# Side-chain swaps in a minibinder against ClpP

A leucine on a target strand stands out at this site, with binder side chains from a strand, a loop and a helix gathered around it. The target is ClpP, the proteolytic subunit of the bacterial ATP-dependent Clp protease.

Target sequence: MKYVKCDIQTVGLGINASAAAFLLSSGTKGKRLLLPNSTVMIHQPSSAAERAKITDLEIDLKEGIRLKKLLNQILAKNTGQSISKIEKDADRDYWMSAEEAKRYGLVDKVIVSR

Starting minibinder, 67 residues: SYIFVDADGRVEVLEPPREGGVRPYVAEDYTAYIFRLEGHPVVIIAPPGYVTEEEARRIAREVVAAQ

Backbone model:
Amino acid sequence: MKYVKCDIQTVGLGINASAAAFLLSSGTKGKRLLLPNSTVMIHQPSSAAERAKITDLEIDLKEGIRLKKLLNQILAKNTGQSISKIEKDADRDYWMSAEEAKRYGLVDKVIVSR
Amino acid sequence: SYIFVDADGRVEVLEPPREGGVRPYVAEDYTAYIFRLEGHPVVIIAPPGYVTEEEARRIAREVVAAQ
């Protein structure tokens, strides 16, 4: 089976947290860059629970669990980390320097200034 | 198609811009400038207000030129 996808260059500047980290790491492998002194943070998606009937709350929780699982699977694919490691690291805010993010597999290259 | 995930973890699908164009995407905790340069998407991702569209375009062009 052949997948057709054009190359996507991603470049992160400054703080790339949460959805920004997800977008950054979703660029084409080999074309995901960070500028110097950038930081990256990953965490699980969150939701504000409302006062609601139990049935409505159950529906919201079920969707949140499904989304968390999907995003963790994609992050695992983007980084090459195991799903269990992603789940553990992203359980709380997990901050990384640019070099740490490269080693983690979120980006491919940190642009070094002279 | 391009997929963006906002701060709440929702997924949005955006169409790429035409050649030389830009599509800015502003979320609560980041801005993405989506350029199409030399037939390829280049996505500049930064905190809101961190760079202007013009600065982002310059960085995008520099990255493409270095390829």

That leucine is Leu13. The binder's fifth strand forms backbone hydrogen bonds with it and with target Gln9 and Val11, while other binder strands lean on the target helix carrying Leu23. All structures and binding changes here are computed, not measured. Each design applies its swaps to the running best, initially the starting minibinder.

## Tyr30→Val and Val42→Asn

Binder Tyr30 rests on target Ala19, Ala20 and Leu23, and binder Val42 on target Gln9. What do Tyr30→Val and Val42→Asn together do to binding?

Result: Predicted binding becomes much weaker, and both swaps are dropped. The binder cannot be placed reliably on the target, so contacts cannot say which swap is responsible.

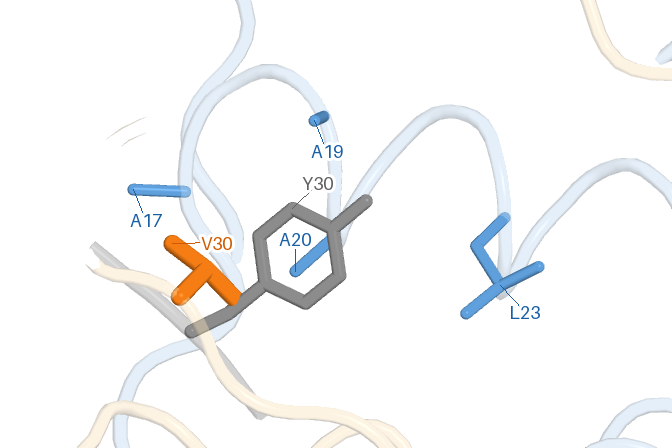
Tyr30→Val near target Ala19, Ala20 and Leu23, with the old side chain gray, the new one orange and target residues blue. The close-ups each come from a single predicted structure, whose polar contacts are dashed; only those that persist from model to model count as bonds in the text.

## Ile34→Tyr and Pro41→Asp

Binder Ile34 has no consistent target contact, while Pro41 touches target Cys6 and Ile8 and pairs with the Gln9 backbone. Do Ile34→Tyr and Pro41→Asp improve on the running best?

Result: Yes, predicted binding improves, and this design becomes the running best. Asp41 keeps its predecessor's contacts except Cys6, and Tyr34 makes no lasting contact. Binder Tyr2 gains a hydrogen bond to the target's Leu23 backbone, and binder Ile45 reaches target Thr10. Neither swap can be credited alone.

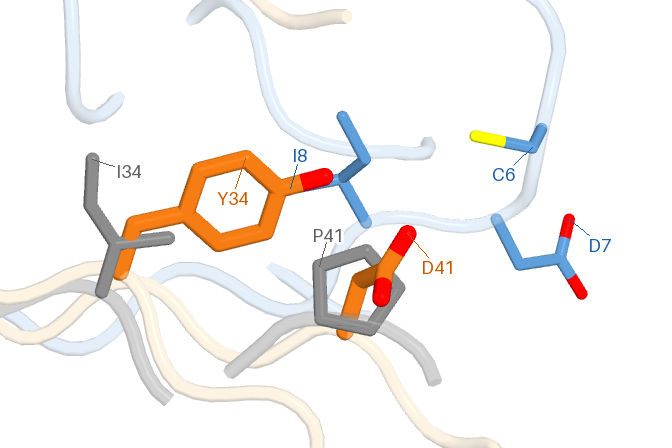
Pro41→Asp and Ile34→Tyr, with target Cys6, Asp7 and Ile8.

## Ile45→Ser

Binder Ile45 nestles among target Thr10, Ala20, Leu23 and Leu24. True or false: Ile45→Ser would boost affinity.

Result: False; predicted affinity falls, so Ile45 stays. Serine preserves the backbone hydrogen bonds to target Val11 and Leu13 but loses the packing, probably being too small and polar for this greasy patch.

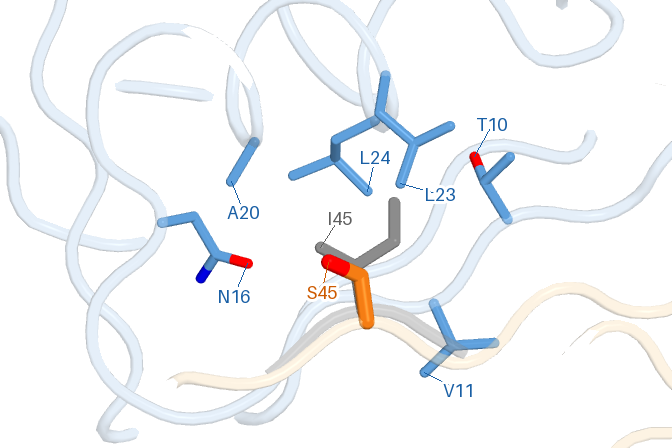
Ile45→Ser among target Thr10, Ala20, Leu23 and Leu24.

## Tyr2→Met and Asp41→His

Binder Tyr2 touches target Ile8 and Leu23, hydrogen-bonding to the latter's backbone, and binder Asp41 also touches Ile8. Which way does binding move with Tyr2→Met and Asp41→His?

Result: It stays about flat in the prediction, and neither swap is kept. Met2 retains the packing without the hydrogen bond, while His41 adds target Cys6. The swaps may be harmless individually or may offset each other.

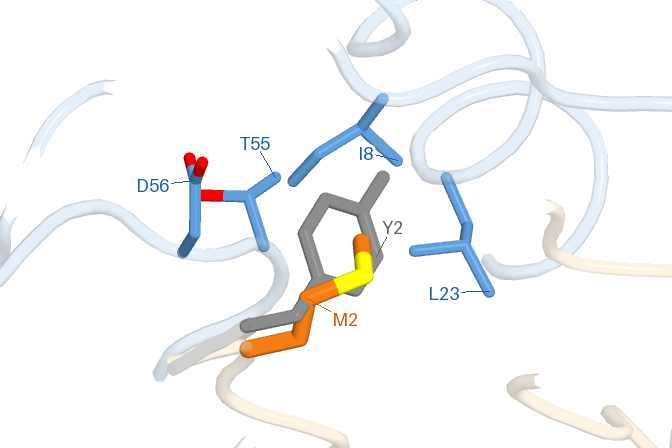
Tyr2→Met near target Ile8 and Leu23, with the old binder laid onto the new pose.

## Ile59→Val

Ile59, on the binder's helix, lies against target Leu13. With Ile59→Val, does the binder hold on any differently?

Result: Not really; the modelled hold is much the same, and Ile59 remains. Valine still reaches Leu13, suggesting that isoleucine's extra carbon adds little here.

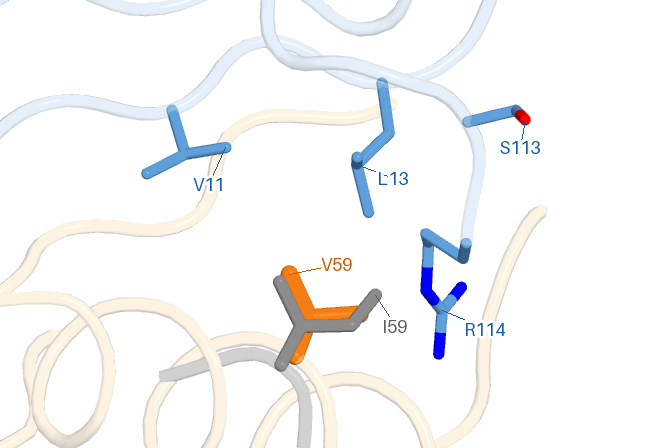
Ile59→Val beside target Val11 and Leu13.

## Gln67→Lys

The binder's terminal Gln67 hydrogen-bonds to target Gln9. What consequence does Gln67→Lys have for binding?

Result: Predicted binding becomes weaker, and Gln67 is retained. Lysine finds no steady partner on the target. Glutamine's amide can both donate and accept hydrogen bonds, which may suit Gln9 better than lysine's charged, donor-only tip.

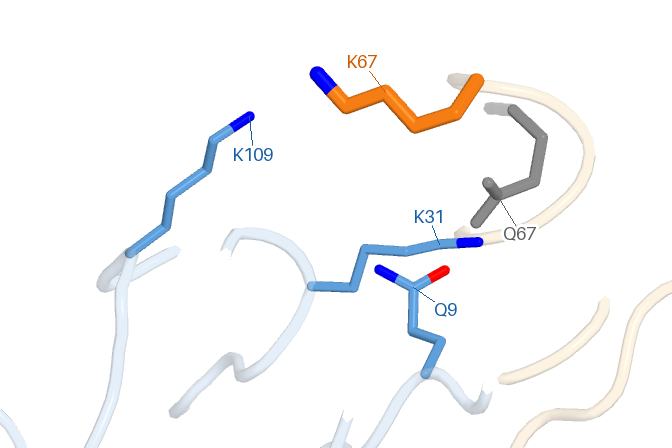
Gln67→Lys near target Gln9, Lys31 and Lys109.

## Ile59→Leu

Binder Ile59 meets target Leu13 with a side chain that branches near the backbone. Does Ile59→Leu, which moves the branch outward, improve on the running best?

Result: No, computed binding is on a par, and the swap is set aside. Leu59 still touches Leu13, but binder Ile44, Ala46 and Val51 no longer do. The contacts do not explain why that costs so little.

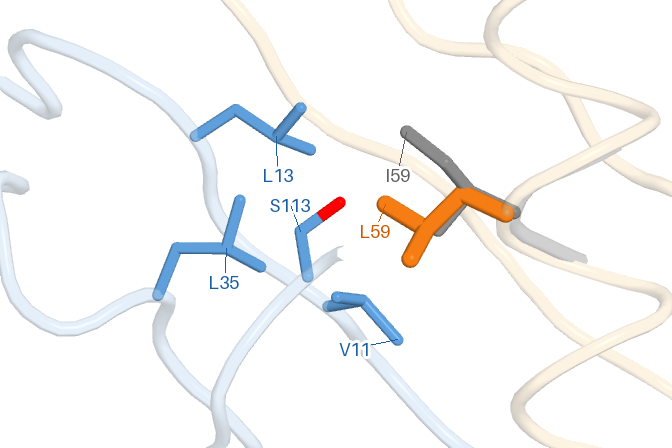
Ile59→Leu with target Val11, Leu13 and Leu35.

## Ile44→Tyr

Ile44, on the binder's fifth strand, covers target Val11 and Leu13. True or false: Ile44→Tyr would raise affinity.

Result: False; predicted affinity drops sharply, and Ile44 stays. Tyrosine touches the same residues, but binder Val63 loses target Gln9, Val11 and Leu33. The bulky ring may wedge the binder's helix away, outweighing contacts gained along the strand.

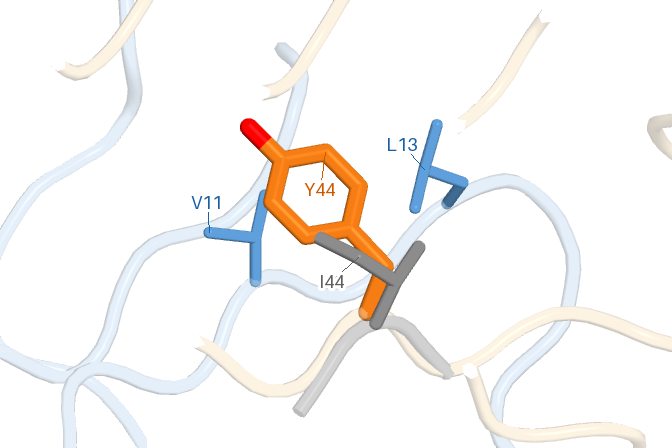
Ile44→Tyr against target Val11 and Leu13.

## Val51→Ala

Val51 reaches target Leu13 from a binder loop. In which direction does Val51→Ala move binding?

Result: Neither; predicted binding stays roughly level, and the running best stands. Alanine only grazes Leu13, so this loop contact seems to contribute little.

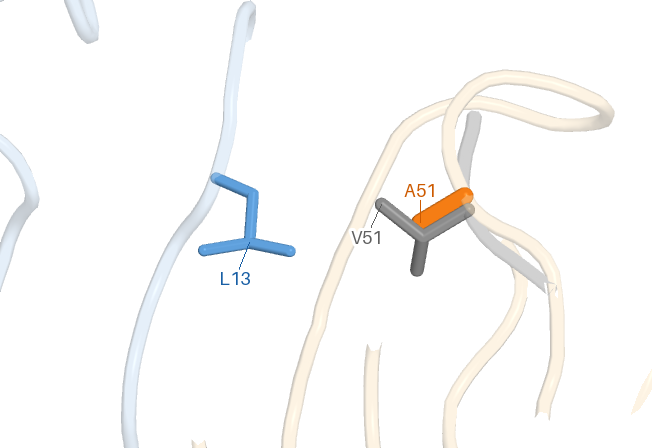
Val51→Ala next to target Leu13.

## Tyr2→Phe

Tyr2, on the binder's first strand, lies on target Ile8 and Leu23 and hydrogen-bonds to the Leu23 backbone. If Tyr2→Phe removes its hydroxyl, does the binder hold on differently?

Result: Yes, it is predicted to hold on far better, making this the running best. Phe2 keeps Ile8 and Leu23 and adds target Thr10, Ser26 and Gly27. Binder Ala7 gains target Ala19 and Phe22, while binder Val5 shifts from Phe22 to target Ile74. With no hydroxyl to accommodate, the ring probably settles more snugly.

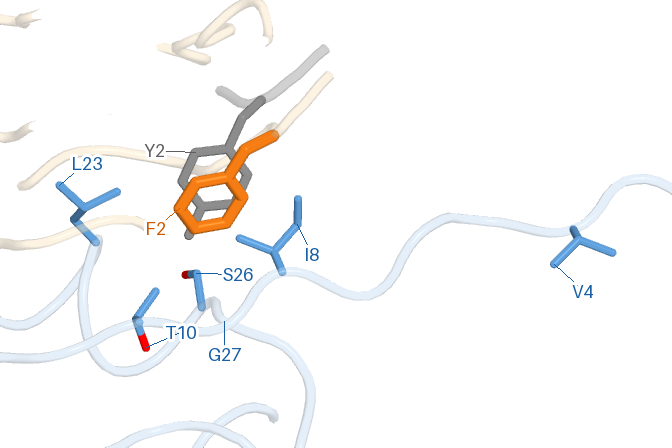
Tyr2→Phe among target Ile8, Thr10, Leu23, Ser26 and Gly27.

## Ala7→Asp

Ala7, in a binder loop, now sits against target Ala19 and Phe22. What effect does Ala7→Asp have on binding?

Result: Modelled binding becomes far weaker, so Ala7 is kept. Aspartate hydrogen-bonds to target Ser18 and the Ala19 backbone, but alanine's packing disappears, and binder Phe2 and Val5 lose contacts too. The new bonds probably cannot repay the cost of putting a charge against a nonpolar surface.

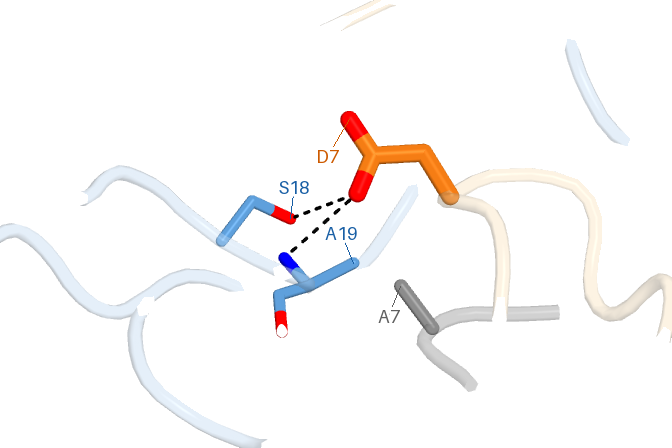
Ala7→Asp near target Ser18 and Ala19, with the old binder laid onto the new pose.

## Asp6→Glu and Tyr30→Asn

Binder Asp6 just brushes target Phe22 and Leu71, while binder Tyr30 covers target Ala19, Ala20 and Leu23. Do Asp6→Glu and Tyr30→Asn improve on the running best?

Result: No, predicted binding is comparable, and neither is carried forward. Glu6 skims target Ala19 and Leu71, and Asn30 keeps only Ala20. The ring appears dispensable here. That casts suspicion on Val42→Asn in the first design, although valine at position 30 could behave differently from asparagine.

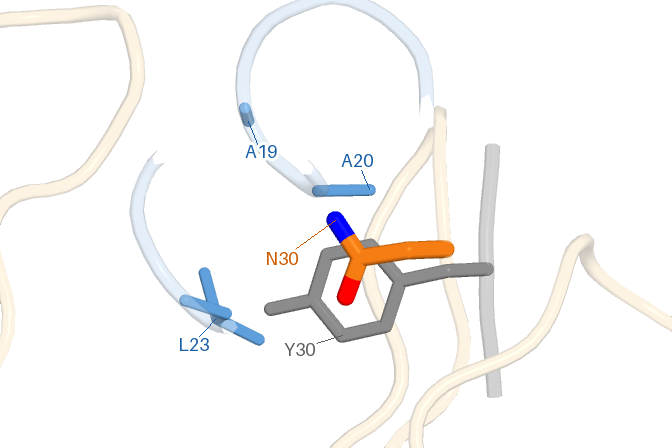
Tyr30→Asn facing target Ala19, Ala20 and Leu23.

## Ile59→Arg

Binder Ile59 gives target Leu13 a nonpolar partner. True or false: Ile59→Arg would increase affinity.

Result: False; computed affinity falls steeply, and the swap is discarded. Arginine leaves Leu13 for target Leu35, and binder Phe2 and Val5 lose contacts. A long, charged side chain probably suits this hydrophobic spot poorly, and target Arg114 nearby may repel it.

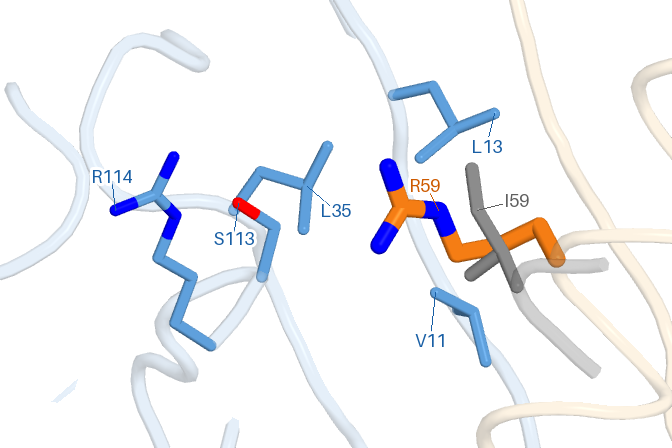
Ile59→Arg with target Leu13, Leu35 and Arg114.

## Ile59→Leu with Phe2 present

Binder Ile59 still rests on target Leu13, but the running best now carries Phe2. Which way does Ile59→Leu move binding in this setting?

Result: Downward, in the prediction, so Ile59 remains. Leucine keeps Leu13, yet binder Phe2, Val5 and Ala7 lose target Gly27, Ile74 and Ala19, respectively. Since this swap is neutral with Tyr2, the fit with Phe2 may be less forgiving of a change in shape.

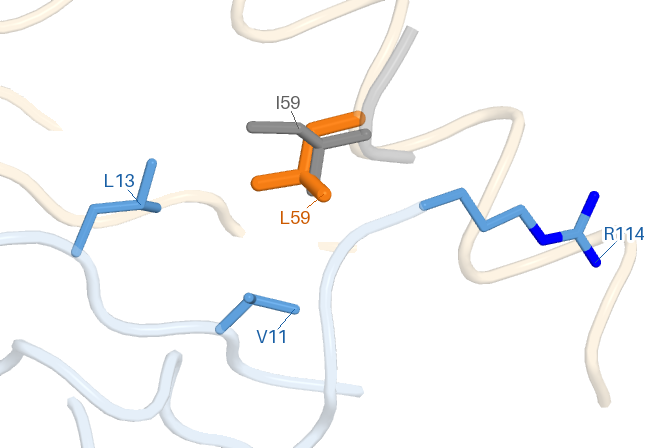
Ile59→Leu near target Val11, Leu13 and Arg114.

## Ile45→Ser with Phe2 present

Binder Ile45 now presses against target Thr10, Leu23 and Leu24. With Ile45→Ser, does this binder hold on any differently?

Result: Yes, its predicted hold is much weaker, and Ile45 is retained. Again the backbone bonds survive while the side-chain packing vanishes, suggesting that strand pairing cannot substitute for filling this patch.

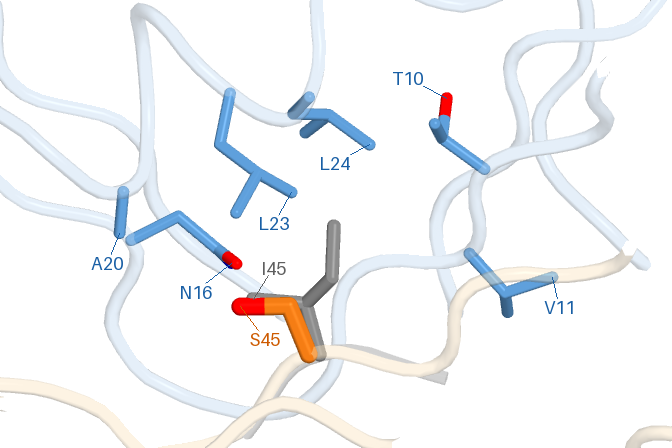
Ile45→Ser beside target Thr10, Leu23 and Leu24.

## Asp41→Arg

Binder Asp41 touches target Ile8 and pairs with the Gln9 backbone. What does Asp41→Arg do to binding?

Result: Predicted binding becomes weaker, and Asp41 stays. Arginine keeps those contacts and adds target Cys6, but binder Phe2, Val5 and Ala7 lose target Gly27, Ile74 and Ala19, respectively. Its length or positive charge may shift how the binder sits.

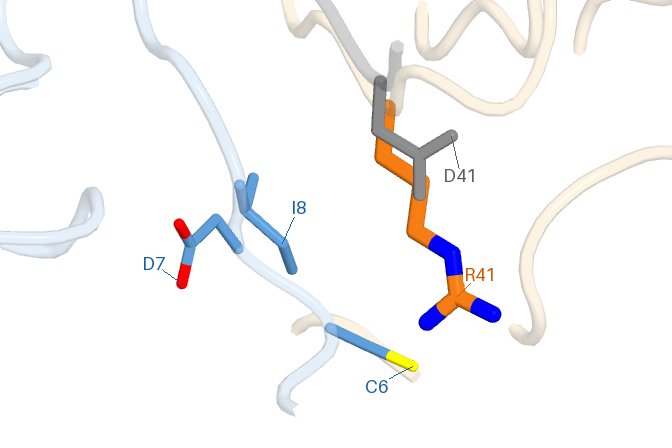
Asp41→Arg alongside target Cys6, Asp7 and Ile8.

## Which design is best overall?

The design carrying Tyr2→Phe, Ile34→Tyr and Pro41→Asp is predicted to bind far better than the start, with a confidently modelled interface.

Its sequence: SFIFVDADGRVEVLEPPREGGVRPYVAEDYTAYYFRLEGHDVVIIAPPGYVTEEEARRIAREVVAAQ

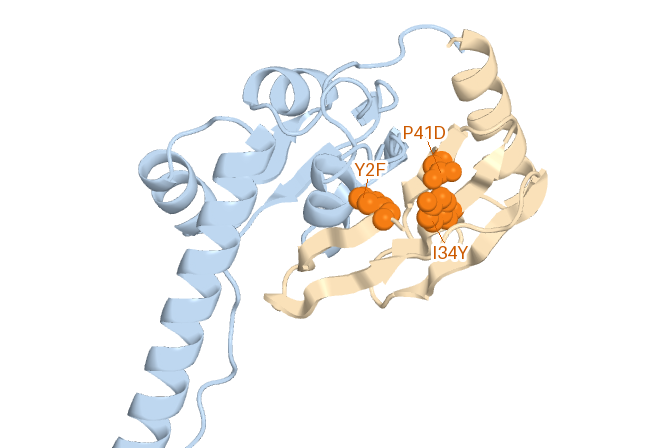
The final complex, with the target pale blue, the binder pale orange and side chains that differ from the start as orange spheres.

## What does this target want from a binder?

The predictions favor a binder strand whose positions 41, 43 and 45 pair with the backbone of target Gln9, Val11 and Leu13, with nonpolar packing on both faces. Toward the target's Leu23 helix, they favor phenylalanine at binder position 2, isoleucine at 45 and a small, nonpolar alanine at 7. Toward target Val11 and Leu13, they favor isoleucine at binder positions 44 and 59, with Val63 seated alongside.

At the edge, the predictions prefer binder Gln67, hydrogen-bonded to target Gln9, and Asp41, whose gain is seen only together with Tyr34. Binder positions 30 and 51 appear to tolerate some trimming.

They disfavor a bulky ring at binder position 44, serine at 45, aspartate at 7, arginine at 41 or 59, lysine at 67 and the Val30–Asn42 combination. Even leucine at 59 carries a predicted cost once Phe2 is present. On this target's nonpolar patches, a close fit appears to count for more than an extra side-chain hydrogen bond.